# Nanobody substitutions against a chemoreceptor zinc-binding domain

The target is a chemoreceptor zinc-binding domain-containing protein from a Rhodospirillaceae bacterium.

Target sequence: MVMKFHELVKAHFAWRNNLLNEIKNGVTEQMILDTHKDDLCAIGHWFHGEGQNLFAGVAEFEAAKIAHAQFHQSVALSLSEDAALAGDEQFDVMLKAFRSLNDKIGHMD

Starting nanobody, numbered sequentially along the chain: QVQLQESGGGLVQAGGSLRLSCAVSGITFSKYNAYWYRQAPGKQRELVAIISYEEFTMYADSAKGRFTISRDNTKNTVYLQMDNLKPEDTAVYYCNADDGAGEYWGQGTQVTVSS

Here is the predicted structure of the unmutated complex.
Amino acid sequence: MVMKFHELVKAHFAWRNNLLNEIKNGVTEQMILDTHKDDLCAIGHWFHGEGQNLFAGVAEFEAAKIAHAQFHQSVALSLSEDAALAGDEQFDVMLKAFRSLNDKIGHMD
Amino acid sequence: QVQLQESGGGLVQAGGSLRLSCAVSGITFSKYNAYWYRQAPGKQRELVAIISYEEFTMYADSAKGRFTISRDNTKNTVYLQMDNLKPEDTAVYYCNADDGAGEYWGQGTQVTVSS
Repeated sequence: MVMKFHELVKAHFAWRNNLLNEIKNGVTEQMILDTHKDDLCAIGHWFHGEGQNLFAGVAEFEAAKIAHAQFHQSVALSLSEDAALAGDEQFDVMLKAFRSLNDKIGHMD
Repeated sequence: QVQLQESGGGLVQAGGSLRLSCAVSGITFSKYNAYWYRQAPGKQRELVAIISYEEFTMYADSAKGRFTISRDNTKNTVYLQMDNLKPEDTAVYYCNADDGAGEYWGQGTQVTVSS
């Protein structure tokens, strides 16, 4: 089944909220390692797979892919430093890039 | 105990407007992301609009420019304003809310757009 980009964005909200719930029980080394990887979540699979096949070289795609990877790195660093995740500027940067990509894909479809 | 109750559906002429509401009870709604989905006969349920608890919004291409999702946390309600309706918008519309740990669905409200 081919998910549309806005559906992948919803899945990524769920991913982030699940992480926030999991850290209430303590942060583990495995959690930090998994969070650092930008290809384990559904949208990450898309960025590195089908999305890459369809939109490689599209500026909004490349910017969103980079912003997503940077978000994962920022969250993983926060977890390793036992820092709060609230107010993460990298999350807002990622969301703006996601909206721009979503708008671009809609005009191409 | 948790309840999502949609309302505002009905029969409308093409080009018309409807405003859907989803009243949420049994959870702290202000901490939940909310969504509208729809399912037309013989089709898979599809995501139409997103509103996060920070009020970030995003739309399916089919809804962009015509539909507006909004929320009123003081009334524990999420809305979908649907303008310039087309027969292709005919579907059961579902309200959905989640916080990553729990996910809840309404029972749906029928929207029928006649040409």

All structures here, and all verdicts on whether a substitution helps, harms or preserves binding, are computed rather than measured.

## Y35K and F56V

The binder's Y35, in CDR1, rests against target K10, while F56, in CDR2, contacts target F13, L95 and R99. Can lysine and valine replace these rings?

The mutant shows a large predicted loss, so the start remains the best design so far. No reliable binding arrangement emerges. Lysine may repel target K10, and valine may leave a hydrophobic patch underfilled.

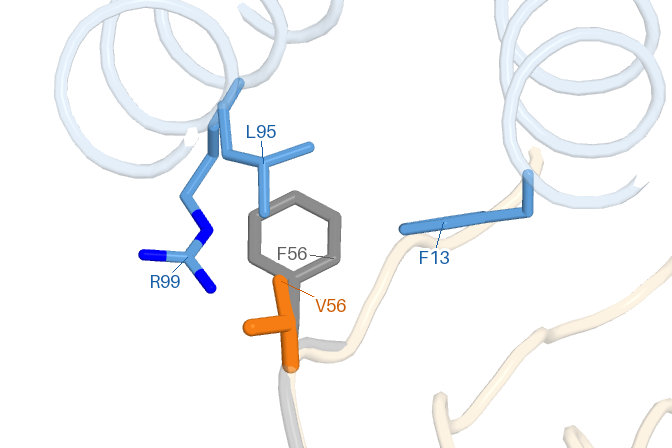
F56V laid onto the earlier pose beside target F13, L95 and R99, with the old side chain gray, the new orange and target residues blue. Only one of the repeated predictions is pictured each time, with dashes for its possible hydrogen bonds; the description keeps to bonds found in a majority of the models.

## Y35F and S52N

What if binder Y35 loses just its hydroxyl beside target K10, while S52, touching target F13, becomes asparagine?

This pair is computed to be strongly unfavorable, and its placement is uncertain. The hydroxyl may matter, or the larger amide may crowd the target's ring.

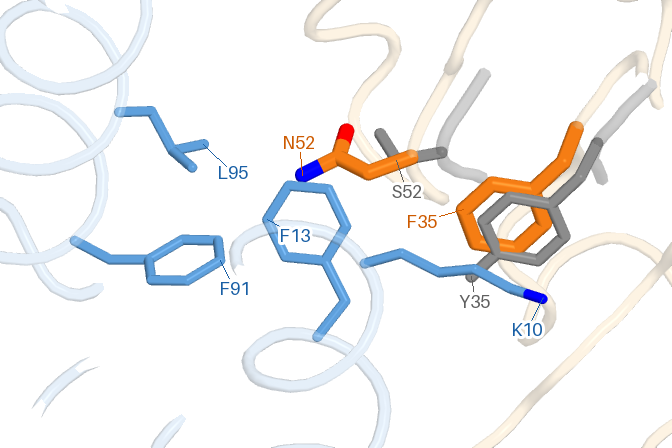
S52N and Y35F with target K10, F13, F91 and L95.

## N33D and F56M

Binder N33 grazes target F13 and N17, while F56 lies against target F13, L95 and R99. How do an acid and a flexible methionine fare?

They come out behind in the prediction. The binder sits differently: M56 meets target N17 and L20, and D33 only brushes F13. Perhaps the ring helped hold the original orientation.

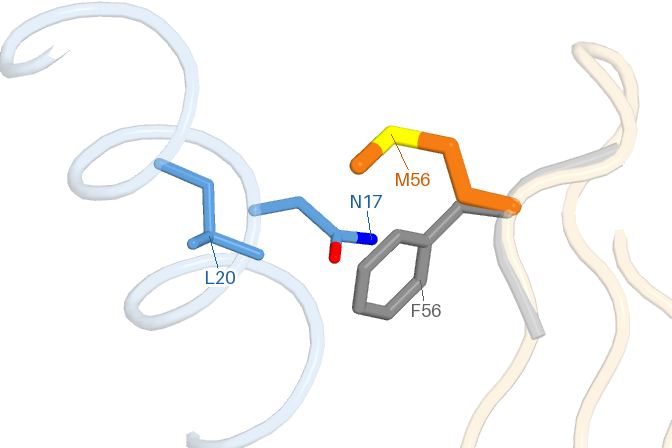
F56M near target N17 and L20, with the old binder laid onto the new pose.

## N33Y and E54D

Binder N33 is marginal to the interface, as is E54, which skims target R16 and F91. Is there freedom to enlarge one and shorten the other?

The prediction puts this mutant far behind, without a dependable pose. Tyrosine might be too bulky, but such light original contacts explain little.

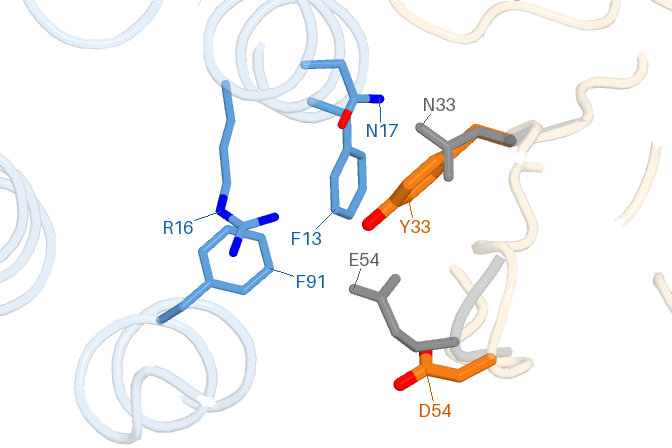
N33Y and E54D laid onto the earlier pose near target F13, R16, N17 and F91.

## F56W and M58L

Next to binder F56, M58 reaches target H6, V9, F98, R99 and N102. What happens when both change but stay hydrophobic?

A large predicted loss follows, with no trustworthy complex. Branched leucine may fit poorly where methionine can bend, though the pair does not isolate that effect.

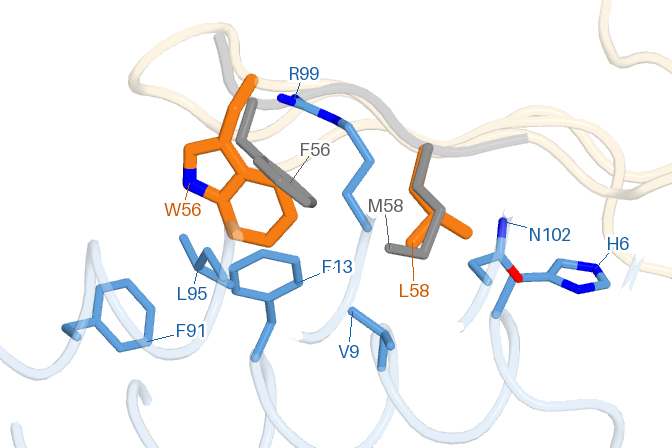
M58L and F56W laid onto the earlier pose among target H6, V9, F13, F91, L95, R99 and N102.

## I50Y and M58N

Binder I50, in CDR2, touches target K10 and F13. Does tyrosine suit that spot, with asparagine taking M58's place near target V9 and F98?

The combination is computed to be highly unfavorable and has no well-defined placement. Tyrosine could overfill its space, while a short polar amide probably replaces methionine's hydrophobic contacts poorly.

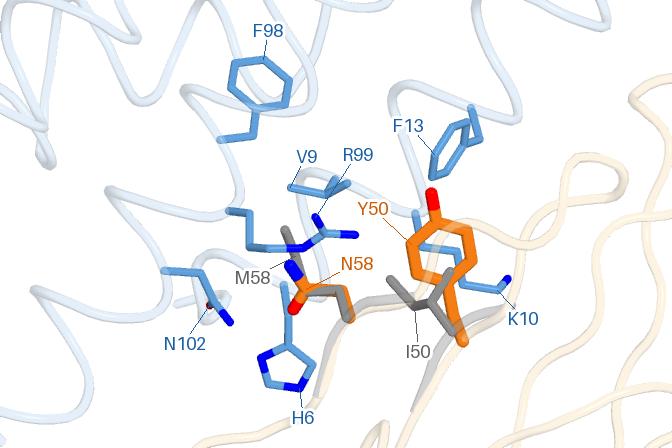
M58N and I50Y laid onto the earlier pose among target H6, V9, K10, F13, F98, R99 and N102.

## F56L and E103Q

The binder's E103, in CDR3, forms a salt bridge with target K10. What comes of neutralizing it while F56, against target F13 and L95, becomes leucine?

This mutant falls far behind in the prediction, and its pose is unresolved. It gives up both a charge pairing and a broad aromatic face, and either could matter.

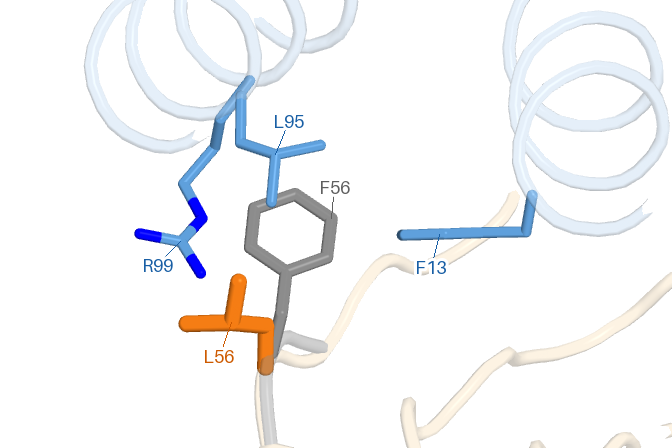
F56L laid onto the earlier pose beside target F13, L95 and R99.

## T57S and Y59W

Binder T57 and Y59, in CDR2, hydrogen-bond through their backbones to target R99 and N102, respectively. Do their side chains matter?

The result is a large predicted loss. Both backbone bonds survive, but binder M58 loses target F98, and framework K64 loses its hydrogen bond to target N102's backbone and its salt bridge with target D103. The substitutions seem to disturb their neighbors.

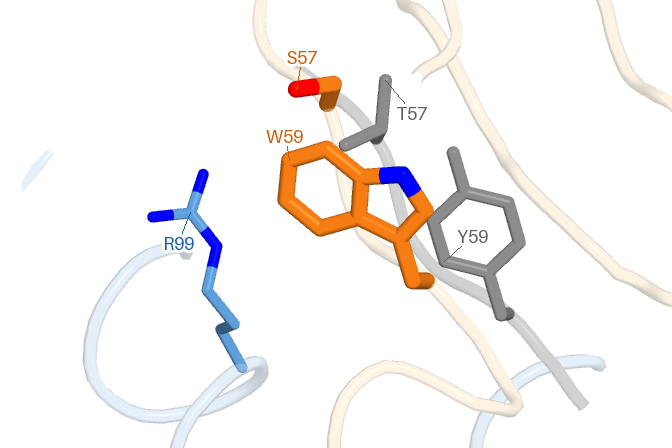
Y59W and T57S with target R99.

## F56M and D99F

Binder D99, in CDR3, only brushes target N17 and N21. What does phenylalanine do there, with methionine again replacing F56 at target F13 and L95?

Together they are computed to be very unfavorable, and no convincing pose is found. Losing the ring at 56 may contribute, as may placing a hydrophobic ring near polar amides.

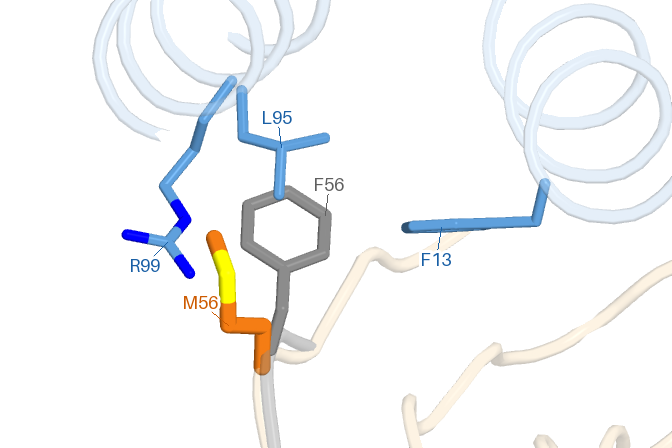
F56M laid onto the earlier pose beside target F13, L95 and R99.

## T57Y and D98E

Binder T57 bonds to target R99 through its backbone, and CDR3's D98 forms a salt bridge with target K10. What if both grow?

The mutant comes out ahead in the prediction and becomes the best design so far, carrying both substitutions forward. Y57 keeps the backbone bond and also lies against R99. E98 trades the salt bridge for a hydrogen bond to target N17. Longer reach may help, but neither substitution can take sole credit.

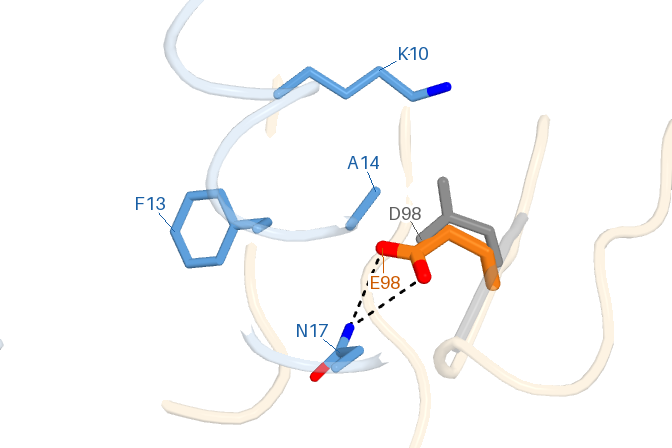
D98E with target K10, F13, A14 and N17.

## Y35W and A101K

Binder Y35 leans on target K10, and A101, in CDR3, grazes target N21. How are tryptophan and lysine received?

They bring a predicted loss and are not kept. W35 still contacts K10, while K101 finds no lasting partner. The contacts leave the decline largely unexplained.

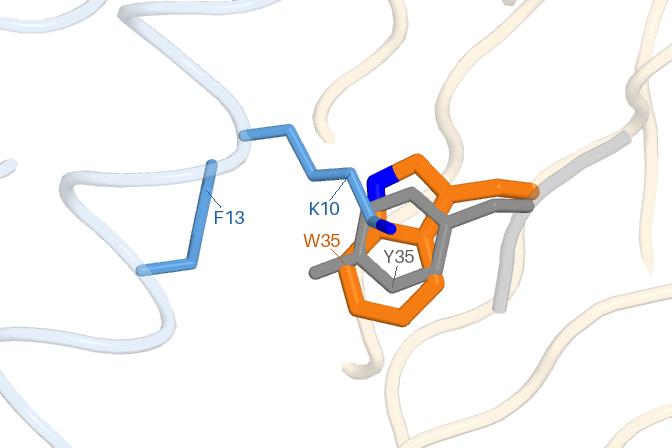
Y35W with target K10 and F13.

## E54R and G100P

Binder E54, in CDR2, skims target R16 and F91, and G100, in CDR3, skims target N17, N18 and N21. What follows from reversing a charge and stiffening a loop?

This is a predicted gain, and both substitutions join the best design so far. R54 contacts target D88 and forms salt bridges with D88 and D92. P100 settles against target N17 and L20, and binder E98 now pairs with target K10. Arginine plausibly complements the acidic patch while proline adds contact surface, though their contributions are not separated.

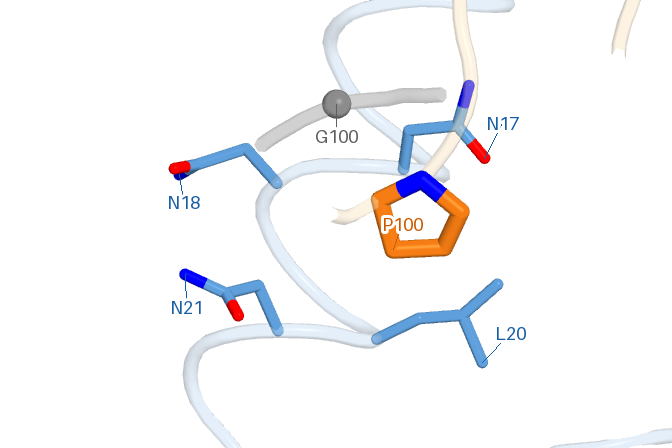
G100P with target N17, N18, L20 and N21.

## Y53S and F56W

Binder Y53, in CDR2, lightly touches target R16 and D88, while F56 still covers target F13, L95 and R99. What if one shrinks and the other grows?

Predicted binding is about unchanged, so neither is adopted. S53 has no steady contact. W56 keeps the old partners, adds target V9 and hydrogen-bonds to L95's backbone. Binder Y35 gains target F13, while I50 loses target K10. A larger ring apparently fits in this setting, so tryptophan need not explain the earlier loss alongside M58L.

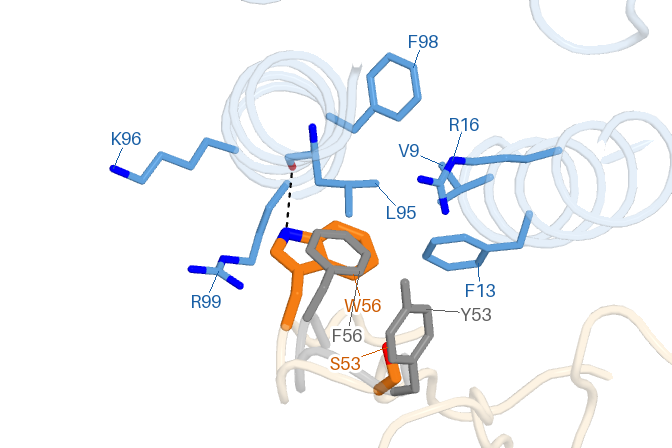
F56W and Y53S with target V9, F13, R16, L95, K96, F98 and R99.

## Y57A and D99F

Binder Y57 lies along target R99, and binder D99 grazes target N17. Can alanine and phenylalanine stand in?

The mutant comes out far behind in the prediction and is set aside. A57 keeps only the backbone bond, and F99 makes no steady contact. Binder P100 loses target N17 and L20, F56 exchanges target F13 for K96, and Y35 gains F13. D99F appears in two large losses, hinting that aspartate supports CDR3's shape, but it is never tested alone.

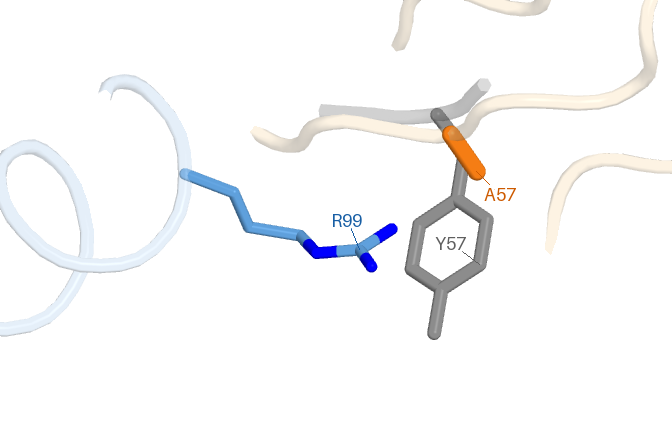
Y57A with target R99.

## E55D and Y57T

Binder E55, in CDR2, has no steady partner. What if it shortens while Y57, against target R99, returns to threonine?

The prediction is essentially level, and the best design so far stands. D55 stays unengaged, T57 retains the backbone bond without the ring's contact, and binder I50 loses target K10. The tyrosine therefore seems dispensable here.

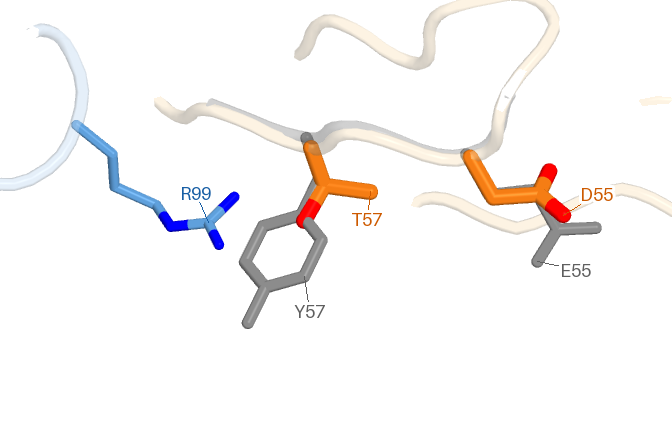
Y57T and E55D with target R99.

## Y53R and P100Q

Binder Y53 brushes target R16 and D88, and P100 rests on target N17 and L20. Where do arginine and glutamine lead?

The pair is computed to be roughly neutral and is not retained. R53 forms a salt bridge with D88 but approaches the like-charged R16. Q100 keeps proline's contacts and adds a backbone hydrogen bond to target N21. Binder Y35 gains target F13 and E98 bonds to N17, but I50 loses target K10 and F13, and K64 loses target D103. These changes may offset one another.

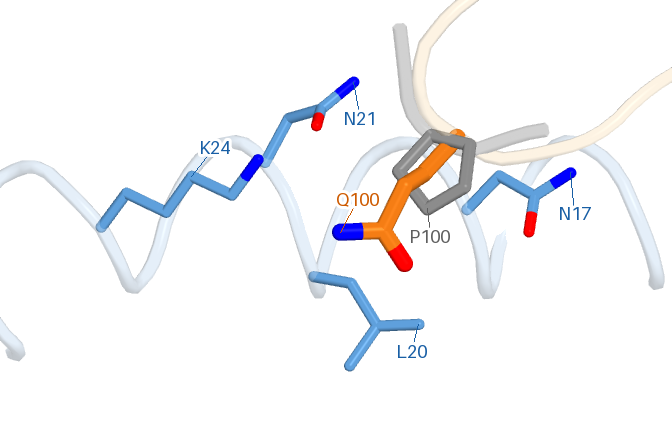
P100Q with target N17, L20, N21 and K24.

## What this target asks of a binder

The best design overall carries E54R, T57Y, D98E and G100P. It shows a large predicted gain over the start, with a confidently modelled interface.

Its sequence: QVQLQESGGGLVQAGGSLRLSCAVSGITFSKYNAYWYRQAPGKQRELVAIISYREFYMYADSAKGRFTISRDNTKNTVYLQMDNLKPEDTAVYYCNAEDPAGEYWGQGTQVTVSS

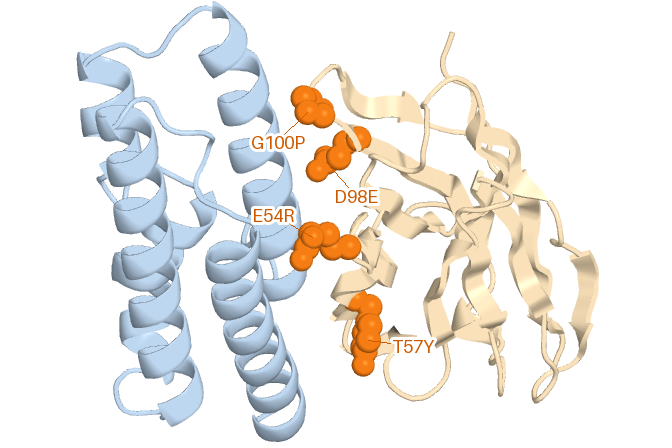
The whole final complex, with the target pale blue, the binder pale orange and side chains that differ from the start as orange spheres.

The predictions favor a hydrophobic center: binder I50 against target K10 and F13, an aromatic residue at 56 against F13 and L95, and methionine at 58 reaching V9 and F98. Framework L47 covers target H6, E7 and K10, while binder 57 and 59 supply backbone bonds to target R99 and N102.

Around this center, they favor complementary charges. Binder E98 and E103 pair with target K10, which is also held by binder Y35, Y37 and N96. Binder R54 meets target D88 and D92, and K64 meets target D103. At binder 100, proline or glutamine can contact target N17 and L20.

Although substitutions were only tested in pairs, the predictions discourage replacing the binder's Y35 or M58, removing the ring at 56, or putting phenylalanine at 99. They also favor keeping a small residue at 52 and acidic side chains facing target K10.